Scientist: The binder covers a largely helical face of a bacterial SnoaL-like domain-containing protein, bordered by loops and a strand. It is a 63-residue minibinder.

The target sequence is MTQEIVMDANAYDLSQKTAEIMRRYNDVFQRHDPSALAELVAEDCVIENTVPAPDGARHAGKEACVGLWTAIATQAGTRFDIEETFVAGDRATIRWRYFMTDGNSLRGVNLMRVADGRIVEAMGYVKG

The starting binder is SFDLSKLMKNKESALKVMEAMLEFLEPDHAEELKRIYDKLESGEISLEEAKEEFSDFMDRLMQ

Predicted starting complex, target first:
């Protein structure tokens, strides 16, 4: 076994771990169940929210990140369709459509990063 | 019932959780949570009282 084969297996393992974290993260919103967030979110996590222009509101630290995502996940009558989750190493992109209670929707993307098995960054963008 | 209050270790942490939630909640729920936030921030209620009110709020929110 060469070192290259071992490195390929390690890279595959990292992407699989990231994908599992993203699956659990997506389930929070698709099932309206925020219970996994405290486990999934790092103490030093940062969110850049999709609004307001031009930069989005910044939420730093586990408390703020879990608070924001809990509020999003628990609003009755809303729904997320996950269009794609693409994973490479410790990063992922999640393309989504969000249906609001008034029947309108918007589409966006989250740029995600994980470290040590937990989410450390989520940068949100929406189509304008 | 989901218990987000475990992240509310002190007054500062509790206010951070609630402040982040207030950015997204629909107006009726935001008004309910804002009352808890203001009472804790002003010292009208203790942290433990705020955690109890927050738990009741979360139960209503998730129904």

Colleague: None of these binders has been made or tested, so structures and binding effects alike are predictions. The binder's first helix lies along the target helix bearing E63, G67 and A71, while its third helix reaches target T74. Each step is compared with the incumbent, the best design so far.

Scientist: Would A30R likely compromise the binder's hold on the target?

Colleague: Yes, the predicted hold weakens. Position 30, in the binder's second helix, has no steady target contact as alanine or arginine, so contacts don't explain the loss.

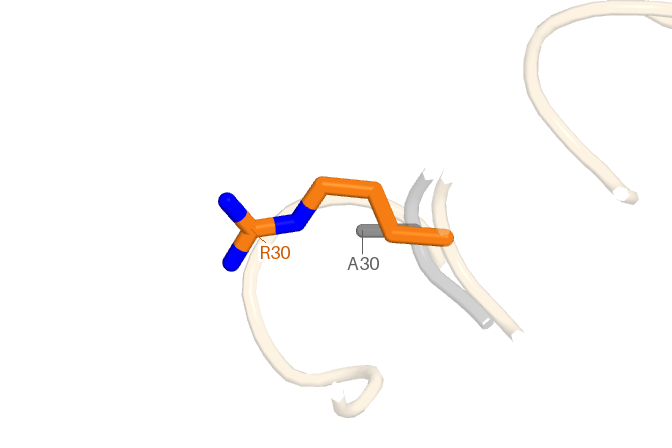
A30R, with no target residue close enough to draw; close-ups show old side chains in gray, new ones in orange and target residues in blue. Here and below, any dashes link polar atoms that lie close in one sampled model; the text goes by what most predictions agree on, which may be fewer bonds.

Scientist: Which way do A20I and E23R together shift affinity?

Colleague: Sharply downward, by prediction. In the binder's first helix, A20 nestles against target A64, G67 and L68, and E23 hydrogen-bonds to target H59. The variant cannot be placed reliably. Either a branched isoleucine or the charge reversal could be responsible.

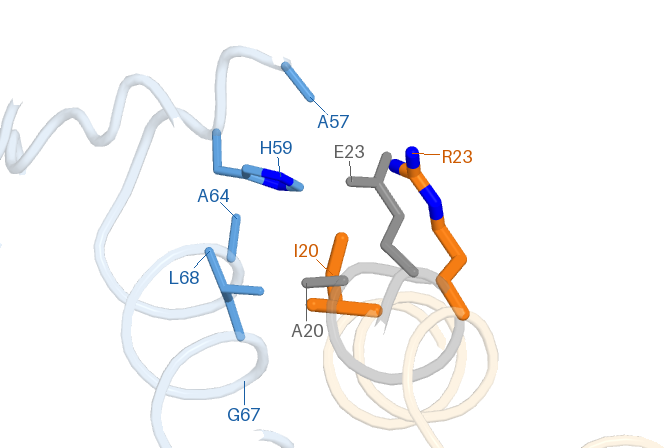
A20I and E23R beside target H59, A64, G67 and L68.

Scientist: Does A20D retain, exceed or fall short of the incumbent's binding?

Colleague: It is predicted to fall far short, with no dependable binding position. Alanine fits closely against the target helix at G67, where aspartate would probably bring both crowding and a buried charge.

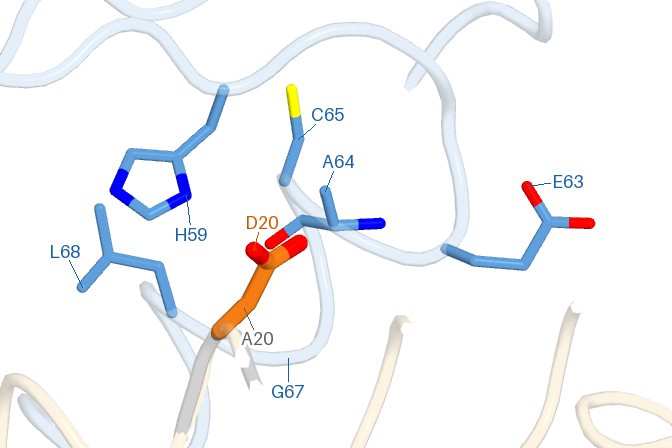
A20D overlaid on the earlier pose, near target A64, G67 and L68.

Scientist: What happens to affinity with V17E and L61M?

Colleague: Predicted affinity plunges, and the placement becomes uncertain. Binder V17, in the first helix, rests against target E63, and L61, in the third, against target T74. A glutamate beside E63 may be repelled, but its effect can't be separated from the methionine's.

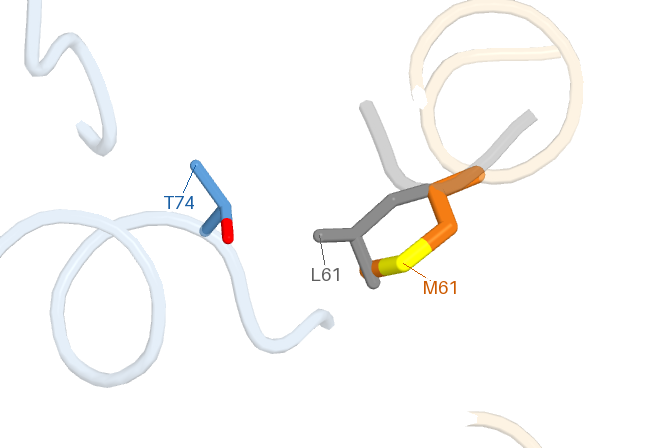
L61M overlaid on the earlier pose, beside target T74.

Scientist: Would F24L with E26T compromise the hold?

Colleague: Yes, likely severely. Binder F24, at the end of the first helix, touches target A71, I72, Q75 and Y98. E26, in the following loop, hydrogen-bonds to target T101, and both make backbone hydrogen bonds with Q75. With no trustworthy model of the new complex, I can only suggest that shorter side chains lose that reach.

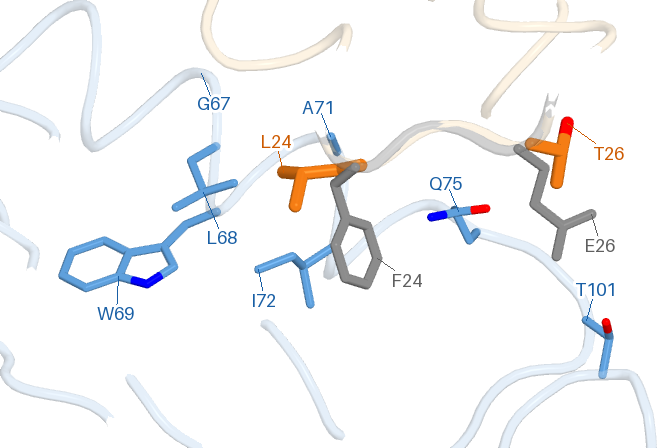
F24L and E26T overlaid on the earlier pose, near target A71, I72, Q75 and T101.

Scientist: Predict the direction for E23D with F24L.

Colleague: Downward; affinity likely drops steeply, and no clear binding position emerges. Aspartate keeps the charge of binder E23 but is a carbon shorter, so it may miss target H59. The leucine also alters the contact around target I72, so the cause is ambiguous.

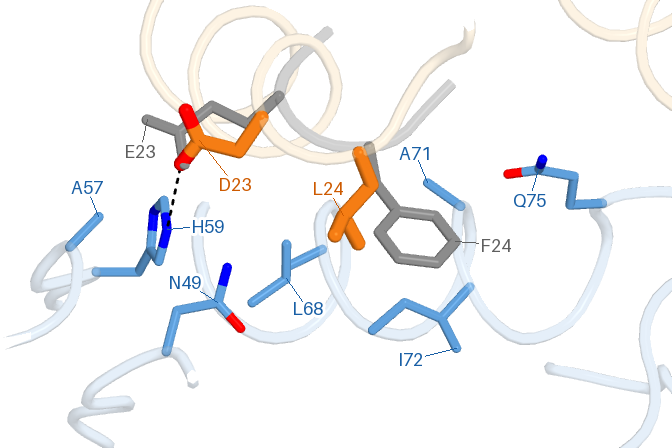
F24L and E23D near target H59, A71, I72 and Q75.

Scientist: How does M21Y with M62L compare with the incumbent?

Colleague: It falls far short in predicted binding and has no reliable placement. Binder M21 lies over target G67 and A71, while M62, in the third helix, meets target P34 and T74. Flexible methionines may follow these surfaces better than a rigid ring or a branched chain.

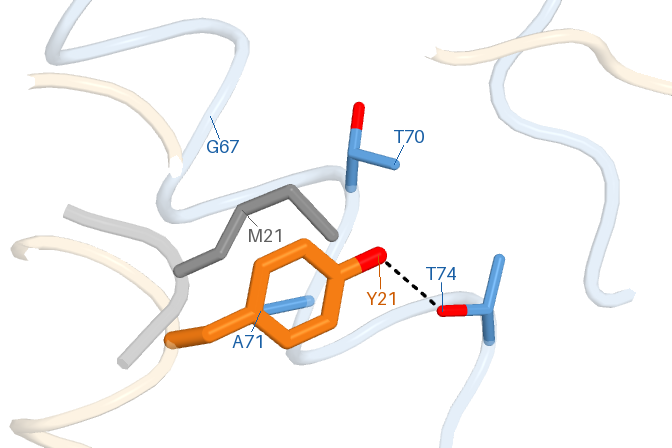
M21Y beside target G67, T70, A71 and T74.

Scientist: What happens when E23K is introduced alone?

Colleague: Affinity is expected to fall heavily, and the binder's position is left unresolved. Glutamate can accept a hydrogen bond from target H59, whereas lysine cannot and carries the opposite charge. That suggests this polar pairing matters.

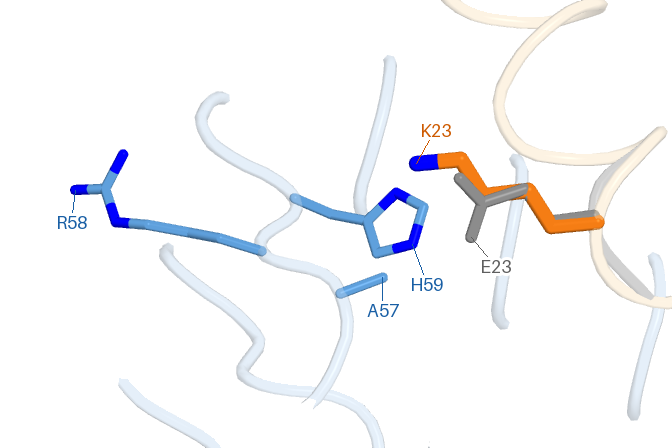
E23K overlaid on the earlier pose, near target A57, R58 and H59.

Scientist: Would K16S with F24L weaken the hold?

Colleague: Probably a great deal, and the modelled complex is unreliable. Binder K16, in the first helix, only grazes target E63 and A64, though its charge may complement E63. F24 has more extensive contacts to lose, but this step can't apportion the blame.

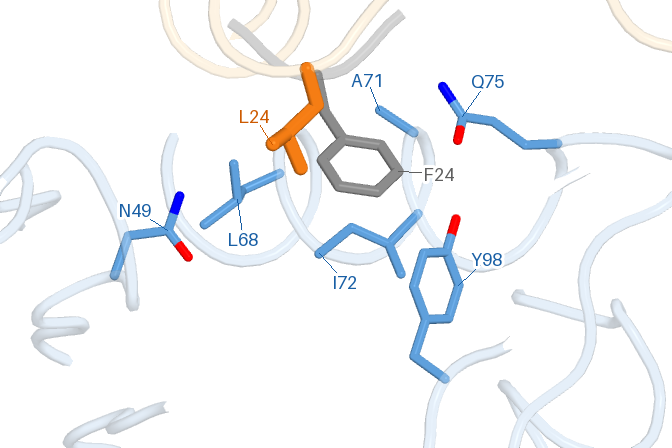
F24L near target A71, I72, Q75 and Y98.

Scientist: Which way do S13A and E23D move affinity?

Colleague: Far downward in the prediction, without a convincing placement. Alanine removes the hydroxyl with which binder S13, in the first helix, can hydrogen-bond to target E63. Aspartate shortens the reach toward target H59, so both mutations may disturb polar contacts.

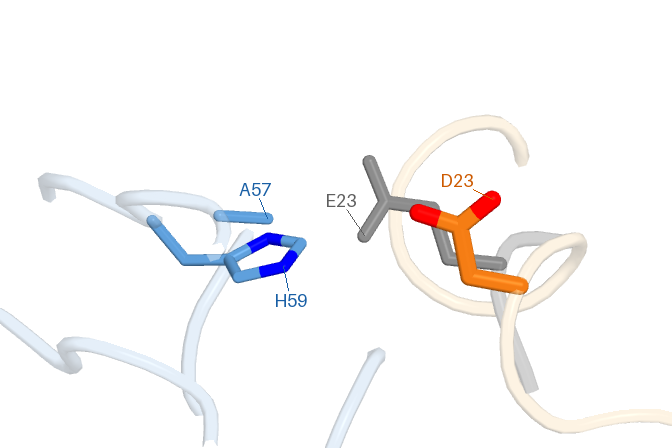
E23D overlaid on the earlier pose, near target A57 and H59.

Scientist: Does S5T retain, exceed or fall short of the incumbent's binding?

Colleague: It is predicted to exceed it and becomes the incumbent. Neither residue at this position in the binder's opening loop touches the target steadily, and binder S13 even loses its contact and hydrogen bond with target E63. The contacts don't account for the gain.

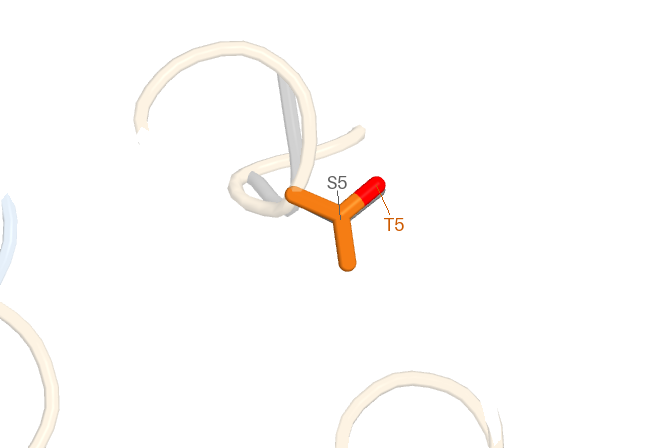
S5T, with no target residue close enough to draw.

Scientist: What happens to affinity with E23D and L25M?

Colleague: Computed affinity falls a long way, and the pose is in doubt. Binder L25, just past the first helix, leans on target A71. Methionine keeps it nonpolar, so I suspect the shortened partner for target H59, although E23D is not isolated here.

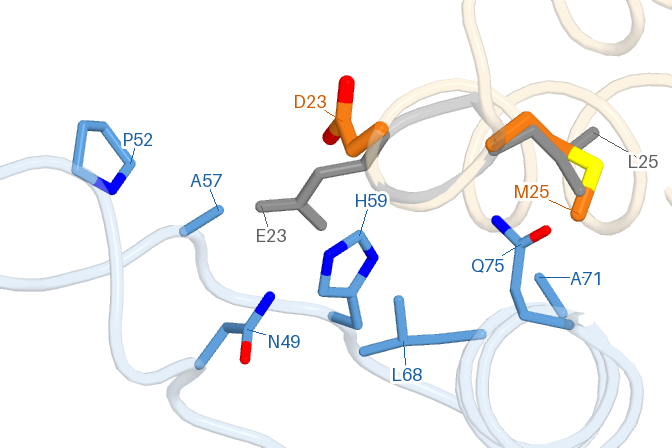
E23D and L25M overlaid on the earlier pose, near target H59, A71 and Q75.

Scientist: Would M21L with E23H compromise the hold?

Colleague: Yes, the predicted loss is large. The binder adopts a different pose, with L21 touching target L68 and A71 instead of G67 and A71, and H23 meeting target V51. The hydrogen bond to H59 is gone, and may have helped fix the original alignment.

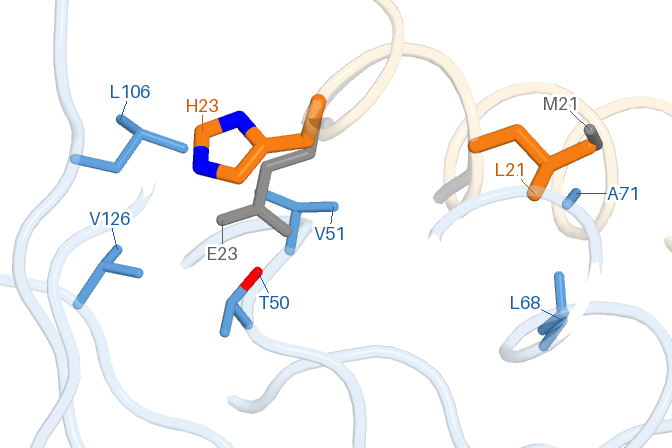
E23H and M21L, with the old binder overlaid on the new pose, near target V51, L68 and A71.

Scientist: Predict the direction for F24L by itself.

Colleague: Downward; affinity likely drops substantially. The incumbent's phenylalanine touches target A71, I72 and Q75, while leucine keeps I72, picks up L68 and loses A71 and Q75. Being hydrophobic is apparently not enough here, and this mutation could explain much of the loss in the earlier pairs containing it.

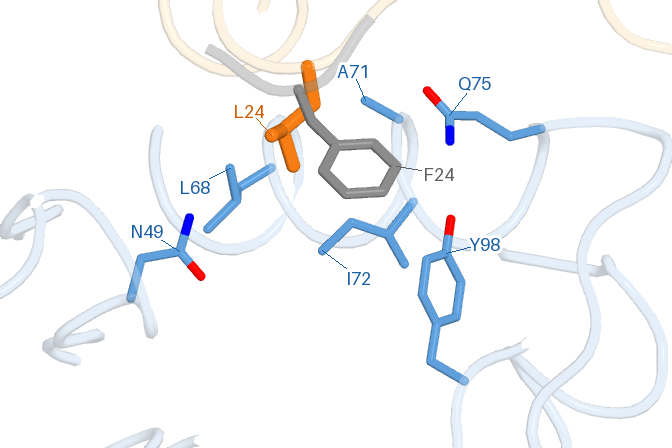
F24L near target L68, A71, I72 and Q75.

Scientist: Where does M21F with E23R stand against the incumbent?

Colleague: Far short in predicted binding, with no secure placement. A ring may fit poorly over target G67 and A71, and arginine, like lysine, cannot stand in for glutamate as an acceptor at target H59. Either could contribute.

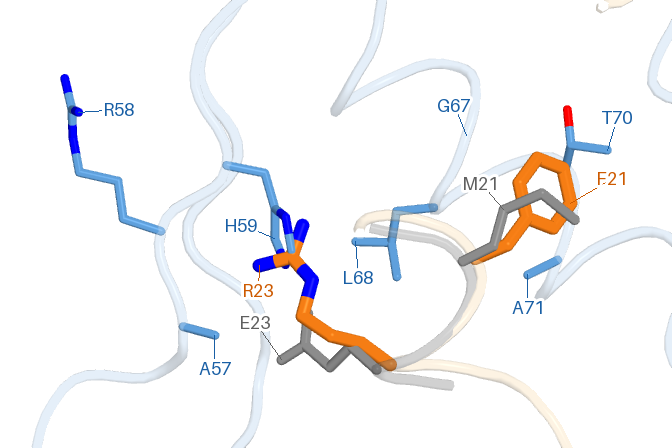
M21F and E23R overlaid on the earlier pose, near target H59, G67 and A71.

Scientist: What happens when F2Y and L4H are introduced?

Colleague: Predicted affinity rises, giving a new incumbent. In the opening loop, binder F2 touches target P34, S35 and T70, whereas tyrosine keeps only S35. Histidine gives up the contacts of L4 with target V66 and T70, and binder S13 again touches target E63. More polar residues may let the loop settle differently, but neither mutation can be credited alone.

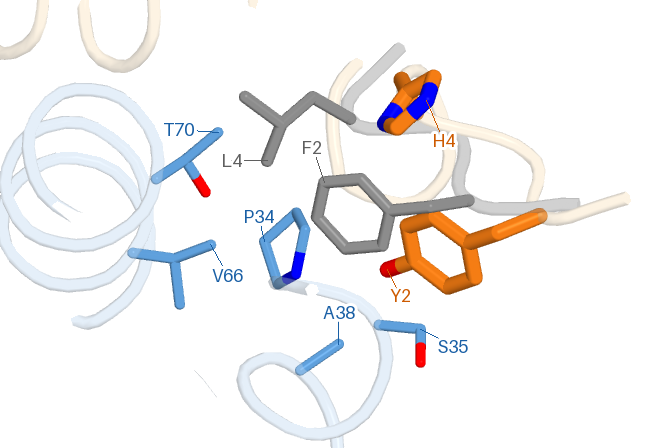
F2Y and L4H near target P34, S35, V66 and T70.

Scientist: Would K6L with F24E compromise the hold?

Colleague: Unlikely; the hold probably tightens, and this variant becomes the incumbent. Binder position 6, in the opening loop, just brushes target A38 before and after. E24 trades the ring's contact with target A71 for L68, keeps I72, and hydrogen-bonds to target N49 and, through the backbone, to Q75. Binder S13 also regains its hydrogen bond to target E63. Glutamate may offer nonpolar contact along its stem plus a polar tip that leucine lacks, though K6L could share the credit.

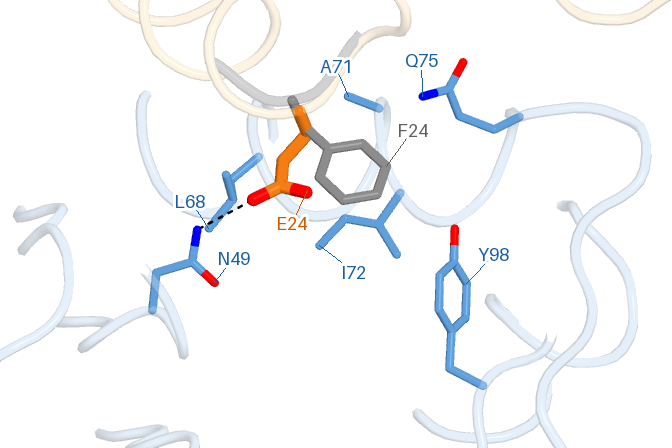
F24E near target N49, L68, I72 and Q75.

Scientist: Which design is best overall?

Colleague: That one, carrying F2Y, L4H, S5T, K6L and F24E. Its predicted binding is far better than the start's, and its interface is modelled with confidence.

The final sequence is SYDHTLLMKNKESALKVMEAMLEELEPDHAEELKRIYDKLESGEISLEEAKEEFSDFMDRLMQ

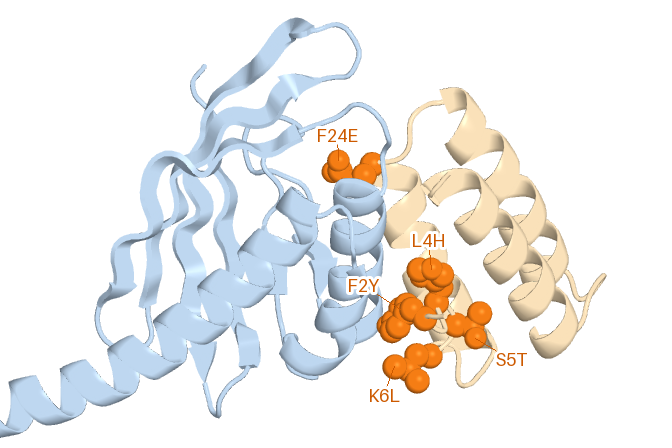
The final complex, with the target in pale blue, the binder in pale orange and side chains that differ from the start as orange spheres.

Scientist: So what does this target want from a binder?

Colleague: The predictions favor a close, nonpolar fit along the target helix, with small A20 and flexible M21 over target G67, flanked by binder V17 and L25. Binder M58, L61 and M62 cover target T70, T74 and P34, and L7 reaches target V66. Apart from position 20, these preferences rest on contacts or paired mutations.

Around that core, they favor polar partners: binder S13 for target E63, E23 for target H59, and E24 for target N49, with a backbone hydrogen bond to Q75. The opening loop accepts more polar residues at positions 2 and 4.

They argue most clearly against aspartate at binder position 20, lysine at 23, leucine at 24 and, less strongly, arginine at 30. Every replacement of E23 also comes with a large predicted loss, as do rings at 21, though mostly alongside other mutations.